A phenylalanine on a loop of the target, an Imm6 family immunity protein from an unclassified Paenibacillus, marked one side of the site. Nonpolar helix residues lay beside it, and acidic side chains dotted the margins. The binder was a helical miniprotein of 65 residues. Nothing was measured experimentally: all structures and binding outcomes were computational predictions.

Target sequence: MKEWEYTELTGCKVNDWSILPINKKIIFYLGLSEFIVQSFSDNNFFEDARNALDICWRWLETKIPAGDEIYALLDDGTEFGGLFIKMQMDEHEENEARWDCIVDAVSFVNKQAYILEGARYLPAPIENVDEDLIIHFLDRFHSINPENKNIVADFFGYILNTDIYTKEDMVTYFNK

Starting binder sequence: MIRVEEAKGLDPETAIEAIIEALRMMRTGEAAEQGIGFHEQVEILRELMKNIPPDERKELLEMSQ

In silico complex, binder last:
Amino acid sequence: MKEWEYTELTGCKVNDWSILPINKKIIFYLGLSEFIVQSFSDNNFFEDARNALDICWRWLETKIPAGDEIYALLDDGTEFGGLFIKMQMDEHEENEARWDCIVDAVSFVNKQAYILEGARYLPAPIENVDEDLIIHFLDRFHSINPENKNIVADFFGYILNTDIYTKEDMVTYFNK
Amino acid sequence: MIRVEEAKGLDPETAIEAIIEALRMMRTGEAAEQGIGFHEQVEILRELMKNIPPDERKELLEMSQ
């Protein structure tokens, strides 16, 4: 596996990532997810992805809603409710990596919500979120388009040099 | 938990039953106990769903209410 080389080529080295404050890690995931949704192929579940990202942005700003409420976006306890299944129902093959990125981003935010609450028990998928999540996210992000390496490098630099950012800032950044 | 190679080429009814079982195992942590990482679990769900024609996927949503 060449995860170190992959991360280094994108300008997001594992060492640089590990020292990044948690709020900037969240902004990295959510900001790149905003870029992803701009090119989402027409599908019946775009509103579910949009809502999940909006809730994650709200959590970053207000620390509301609770971890269980964020998890319900991924898995609402019904047989086919939540993004874990809805993402598979999208018939557009080119959206698979986009969905993988969005679900990784939501899962990361969900883990942070549970950590903030001091939760004793986490859902198994969230409990298993670890330091390899960013490697999977970047692999999936780059698989969407070869030019995405430049986008990641530029965005990482933007995050390092900017102190306050919102969803609206990401829309502005990626639409210039 | 069913693996990616076993998930291919199933009839839709078998795939639906396998999806339900895979989700149960994901939720309970049984899949993780078998050494199947989270992203592999998602990949298995993806392969299972590919056995189901898109028009039949709407029926799955109605089943879940």

Binder helices 1 and 4 met at that phenylalanine, Phe80, while helix 3 lay across target Phe84, Ile85 and Met87. Each variant was built on the working design, the best so far, and compared with it.

The change I20D put an acid in binder helix 1, where Ile20 had rested against target Phe80. This variant was predicted to underperform the working design. Asp20 lost the ring and lay against target Glu79, so a nonpolar contact had probably been traded for repulsion between negative charges.

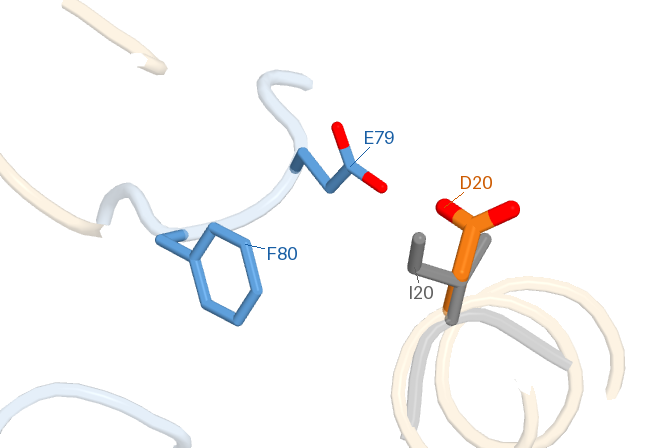
I20D near target Glu79 and Phe80, with the old side chain in gray, the new one in orange and target residues in blue. The close-ups each come from a single predicted structure, whose polar contacts are dashed; the discussion ignores those that don't recur across predictions.

L45V shortened binder Leu45, which had contacted target Ile85 from helix 3. The change loosened binding in the model. Val45 touched target Gln88 instead, while binder Met26 left target Phe84 and Pro125, and binder Lys50 lost its salt bridge to target Glu96. Valine apparently lacked the reach to replace leucine.

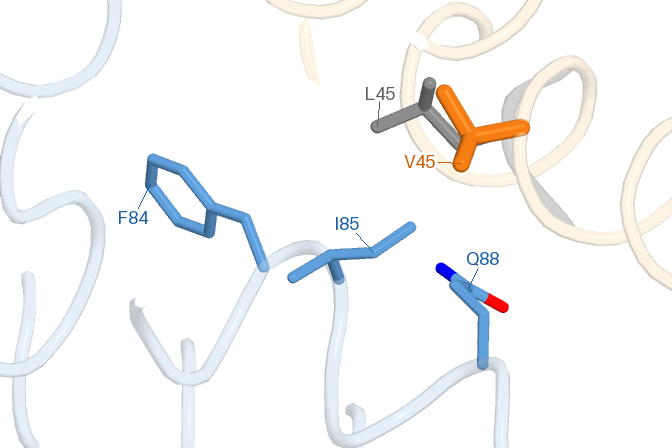
L45V with target Phe84, Ile85 and Gln88.

P54E replaced binder Pro54, in helix 4, which had leaned on target Glu91. Predicted binding was impaired. Glu54 kept the contact but brought like charges together. Repulsion may have contributed, as may the loss of proline's rigid ring, which often suits the first turn of a helix.

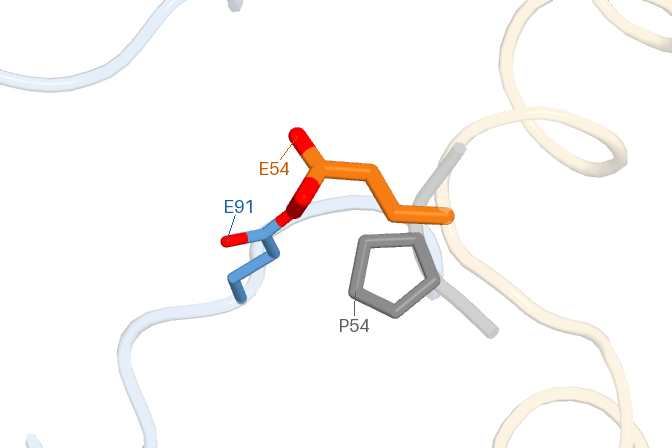
P54E beside target Glu91.

S64N lengthened binder Ser64, which had touched target Phe80 from helix 4. The predicted outcome was essentially no change in affinity. Asn64 kept that contact and hydrogen-bonded to target Thr78 and the Phe80 backbone. Such bonds may only repay the cost of displacing water, and the working design kept its serine.

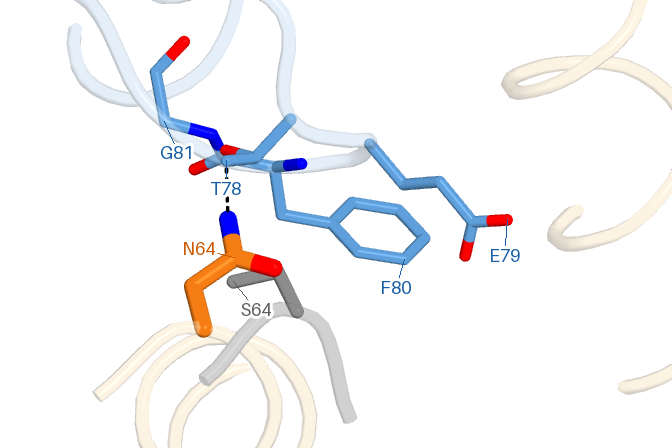
S64N with target Thr78, Glu79, Phe80 and Gly81.

L60K introduced a charge at binder Leu60, which had contacted target Phe80 and Met89. The calculation suggested little effect on affinity. Lys60 found no lasting partner, and binder Ile20 and Ser64 also left Phe80, while binder Leu61 moved from target Phe45 to that ring. This shift may have compensated, but the change was not kept.

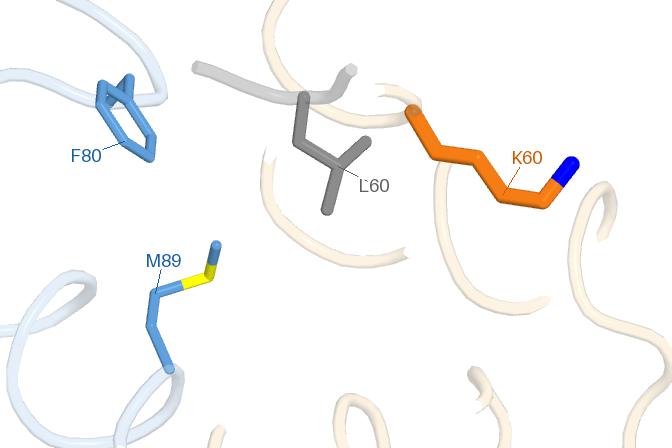
L60K near target Phe80 and Met89.

R46A truncated binder Arg46 in helix 3. The arginine had formed a salt bridge with target Asp100, hydrogen-bonded to Gln88 and touched Glu96, while lying near the like-charged Arg140. Modelled against the target, the variant showed about the same affinity and was set aside. Ala46 touched only Gln88, and the binder shifted, bringing its Arg27 to target Tyr71 and Ala124. New contacts and relief from Arg140 may have offset the lost bonds.

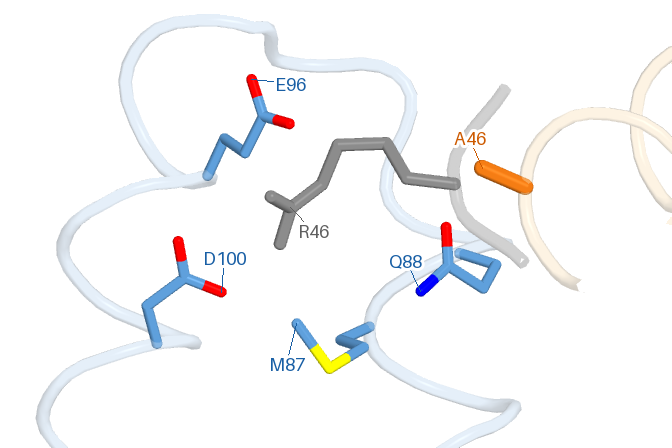
R46A with target Met87, Gln88, Glu96 and Asp100.

S64D placed an acid where binder Ser64 had met target Phe80. This binder was predicted to match the working design, which stayed as it was. Asp64 hydrogen-bonded to target Thr78 and the backbone of Glu79, Phe80 and Gly81. Desolvation and the nearby charge of Glu79 plausibly cancelled the benefit.

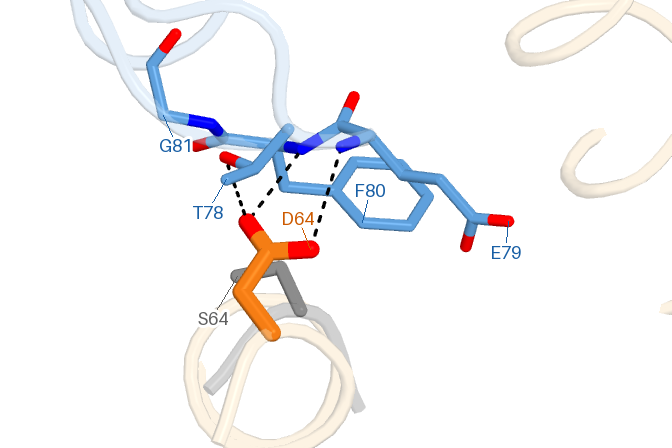
S64D with target Thr78, Glu79, Phe80 and Gly81.

R46L put a nonpolar side chain in place of binder Arg46 and its links to target Gln88, Glu96 and Asp100. The change weakened computed binding. Leu46 touched only Gln88, and contacts elsewhere changed much as they had with alanine, so the contacts did not explain the difference. Perhaps a bulky hydrocarbon suited these polar surroundings less well than a small one.

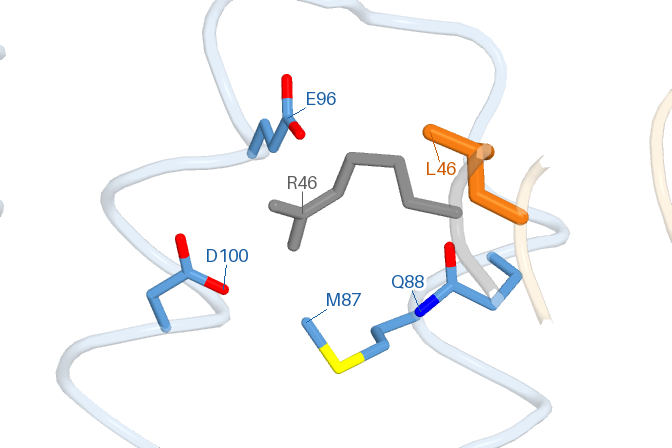
R46L with target Met87, Gln88, Glu96 and Asp100.

L23R gave helix 1 a long, basic side chain where binder Leu23 had contacted target Ile85. Predicted binding improved, and this variant became the working design. Arg23 kept Ile85, formed a salt bridge with target Asp75 and hydrogen-bonded to the backbone of Glu79 and Gly81. Binder His39 also gained target Leu133. The likely advantage was a side chain whose hydrocarbon stem served Ile85 while its polar tip engaged the loop.

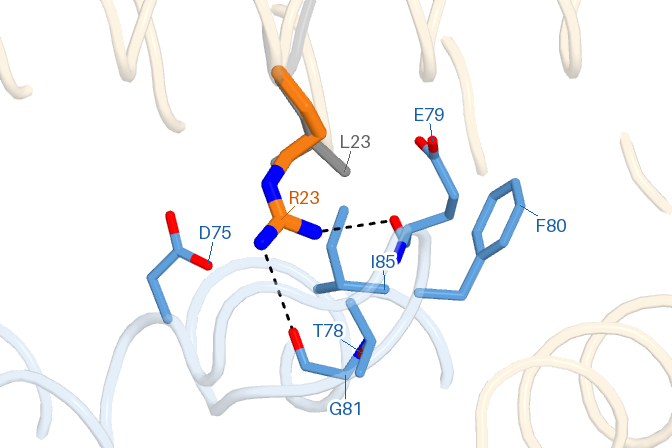
L23R with target Asp75, Thr78, Glu79, Phe80, Gly81 and Ile85.

P54I substituted isoleucine for binder Pro54, the neighbor of target Glu91. The predicted outcome was a loss of affinity. Ile54 touched both Glu91 and target Met89, and nonpolar contacts appeared elsewhere, but the salt bridge from binder Lys50 to target Glu96 disappeared. Since acidic and nonpolar replacements both fared worse, proline's hold on the backbone probably mattered.

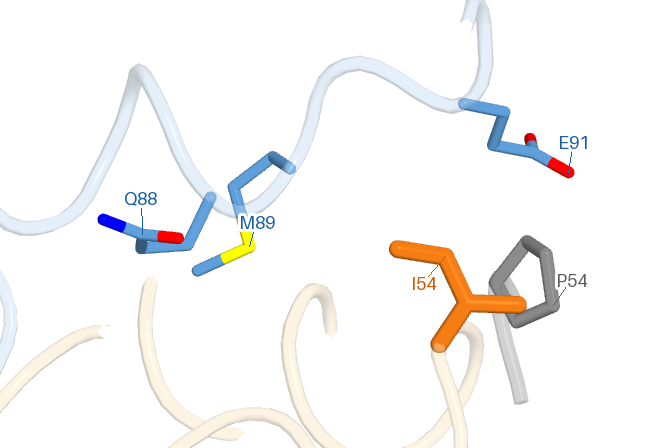
P54I with target Gln88, Met89 and Glu91.

S64N, at the binder serine touching target Phe80, was tried again with Arg23 present. The model suggested a similar affinity, and serine stayed. Asn64 kept Phe80 and hydrogen-bonded to target Thr78, while the contact with target Ile85 passed from binder Leu45 to Met49. Extra hydrogen bonds at position 64 again seemed to add little.

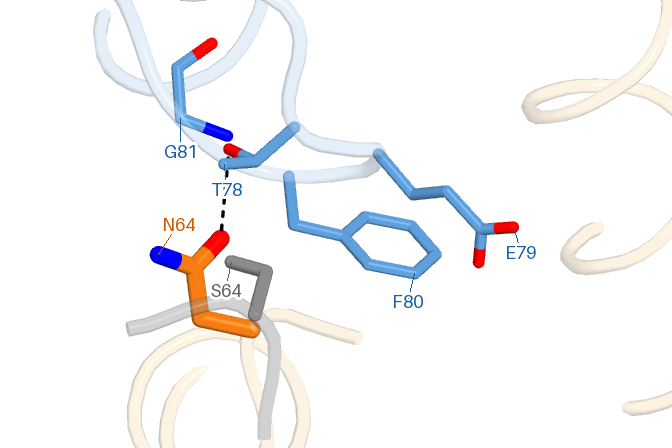
S64N with target Thr78, Glu79, Phe80 and Gly81.

A32V enlarged binder Ala32 in helix 2, which had only grazed target Asn128. Its computed affinity was about level with that of the working design, and it was not adopted. Val32 settled against Asn128, but a small nonpolar contact with a polar residue at the rim was presumably worth little.

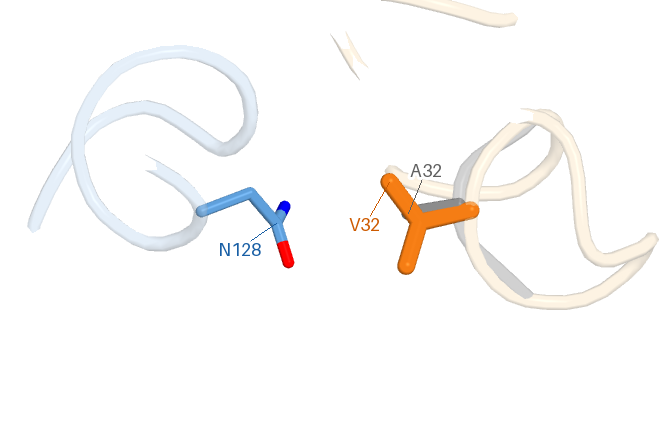
A32V beside target Asn128.

R23Q removed the charge from binder Arg23, which had engaged target Asp75, Ile85 and the loop backbone. This binder was predicted to perform about as well as the working design, so arginine stayed. Gln23 lost the salt bridge, but still touched Ile85, lay against target Glu79 and hydrogen-bonded to the backbone of Thr78 and Phe80. The earlier gain therefore probably owed more to backbone hydrogen bonding, which both side chains offered, than to charge.

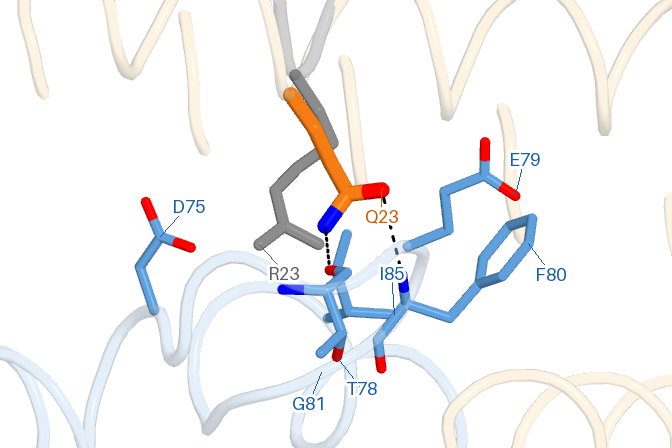
R23Q with target Asp75, Thr78, Glu79, Phe80, Gly81 and Ile85.

L45E brought an acid to binder Leu45's place against target Ile85. The change loosened predicted binding. Glu45 only skimmed target Phe84, Ile85 and Gln88, although binder Met49 picked up Ile85. Taken with the valine result, this suggested that the position needed both length and nonpolar character.

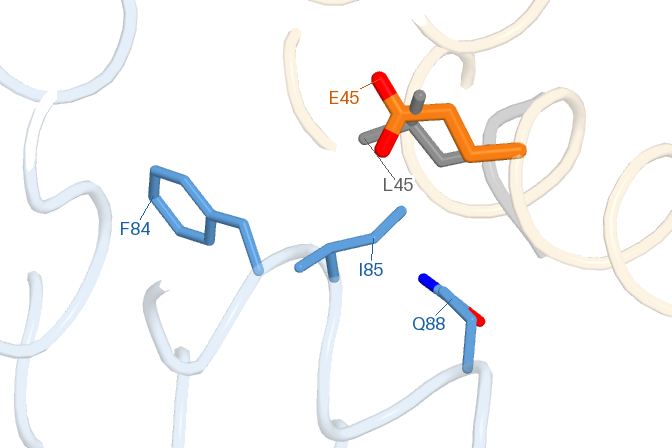
L45E with target Phe84, Ile85 and Gln88.

V42I added a methylene group to binder Val42, which had contacted target Met87 from helix 3. Computed binding improved, and the change entered the working design. Ile42 kept Met87 and also reached target Phe84. Binder Met26 gave up that ring, while binder Met49 gained target Ile85. The larger side chain probably filled the nonpolar patch more snugly.

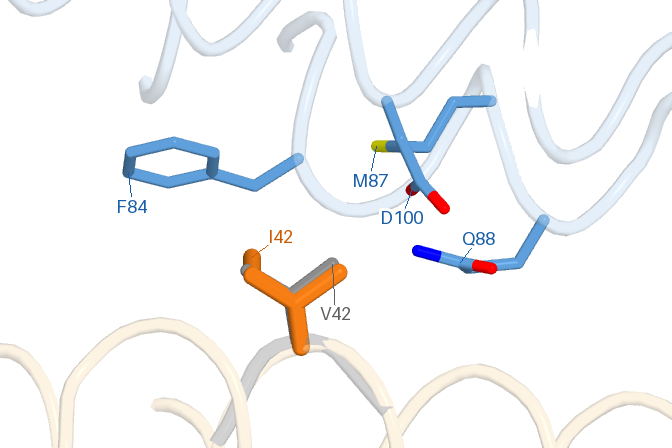
V42I with target Phe84, Met87, Gln88 and Asp100.

The best design overall carried L23R and V42I. It was predicted to bind far better than the starting design, and its interface was modelled with confidence.

Final binder sequence: MIRVEEAKGLDPETAIEAIIEARRMMRTGEAAEQGIGFHEQIEILRELMKNIPPDERKELLEMSQ

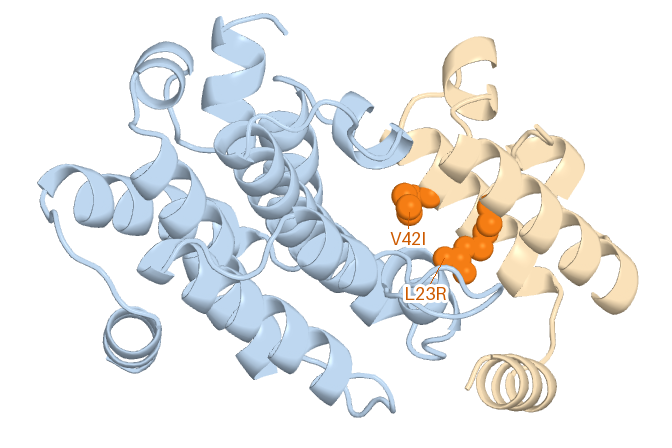
The final complex, with the target in pale blue, the binder in pale orange and side chains differing from the start as orange spheres.

The predictions favored nonpolar side chains over the target's hydrophobic residues: binder Ile20 on Phe80, Ile42 on Phe84 and Met87, and Leu45 on Ile85. At binder position 23, they favored a long polar residue, arginine or glutamine, that could touch Ile85 and hydrogen-bond to the loop backbone. Proline was preferred at 54. Binder Ile19, Arg27, Phe38, His39, Met49 and Leu61 also contributed contacts, but their importance went untested.

Binder positions 32, 60 and 64 tolerated the replacements tried without a predicted gain, and position 46 accepted alanine as well as arginine. The predictions argued against acids at 20, 45 and 54, valine at 45, leucine at 46 and isoleucine at 54.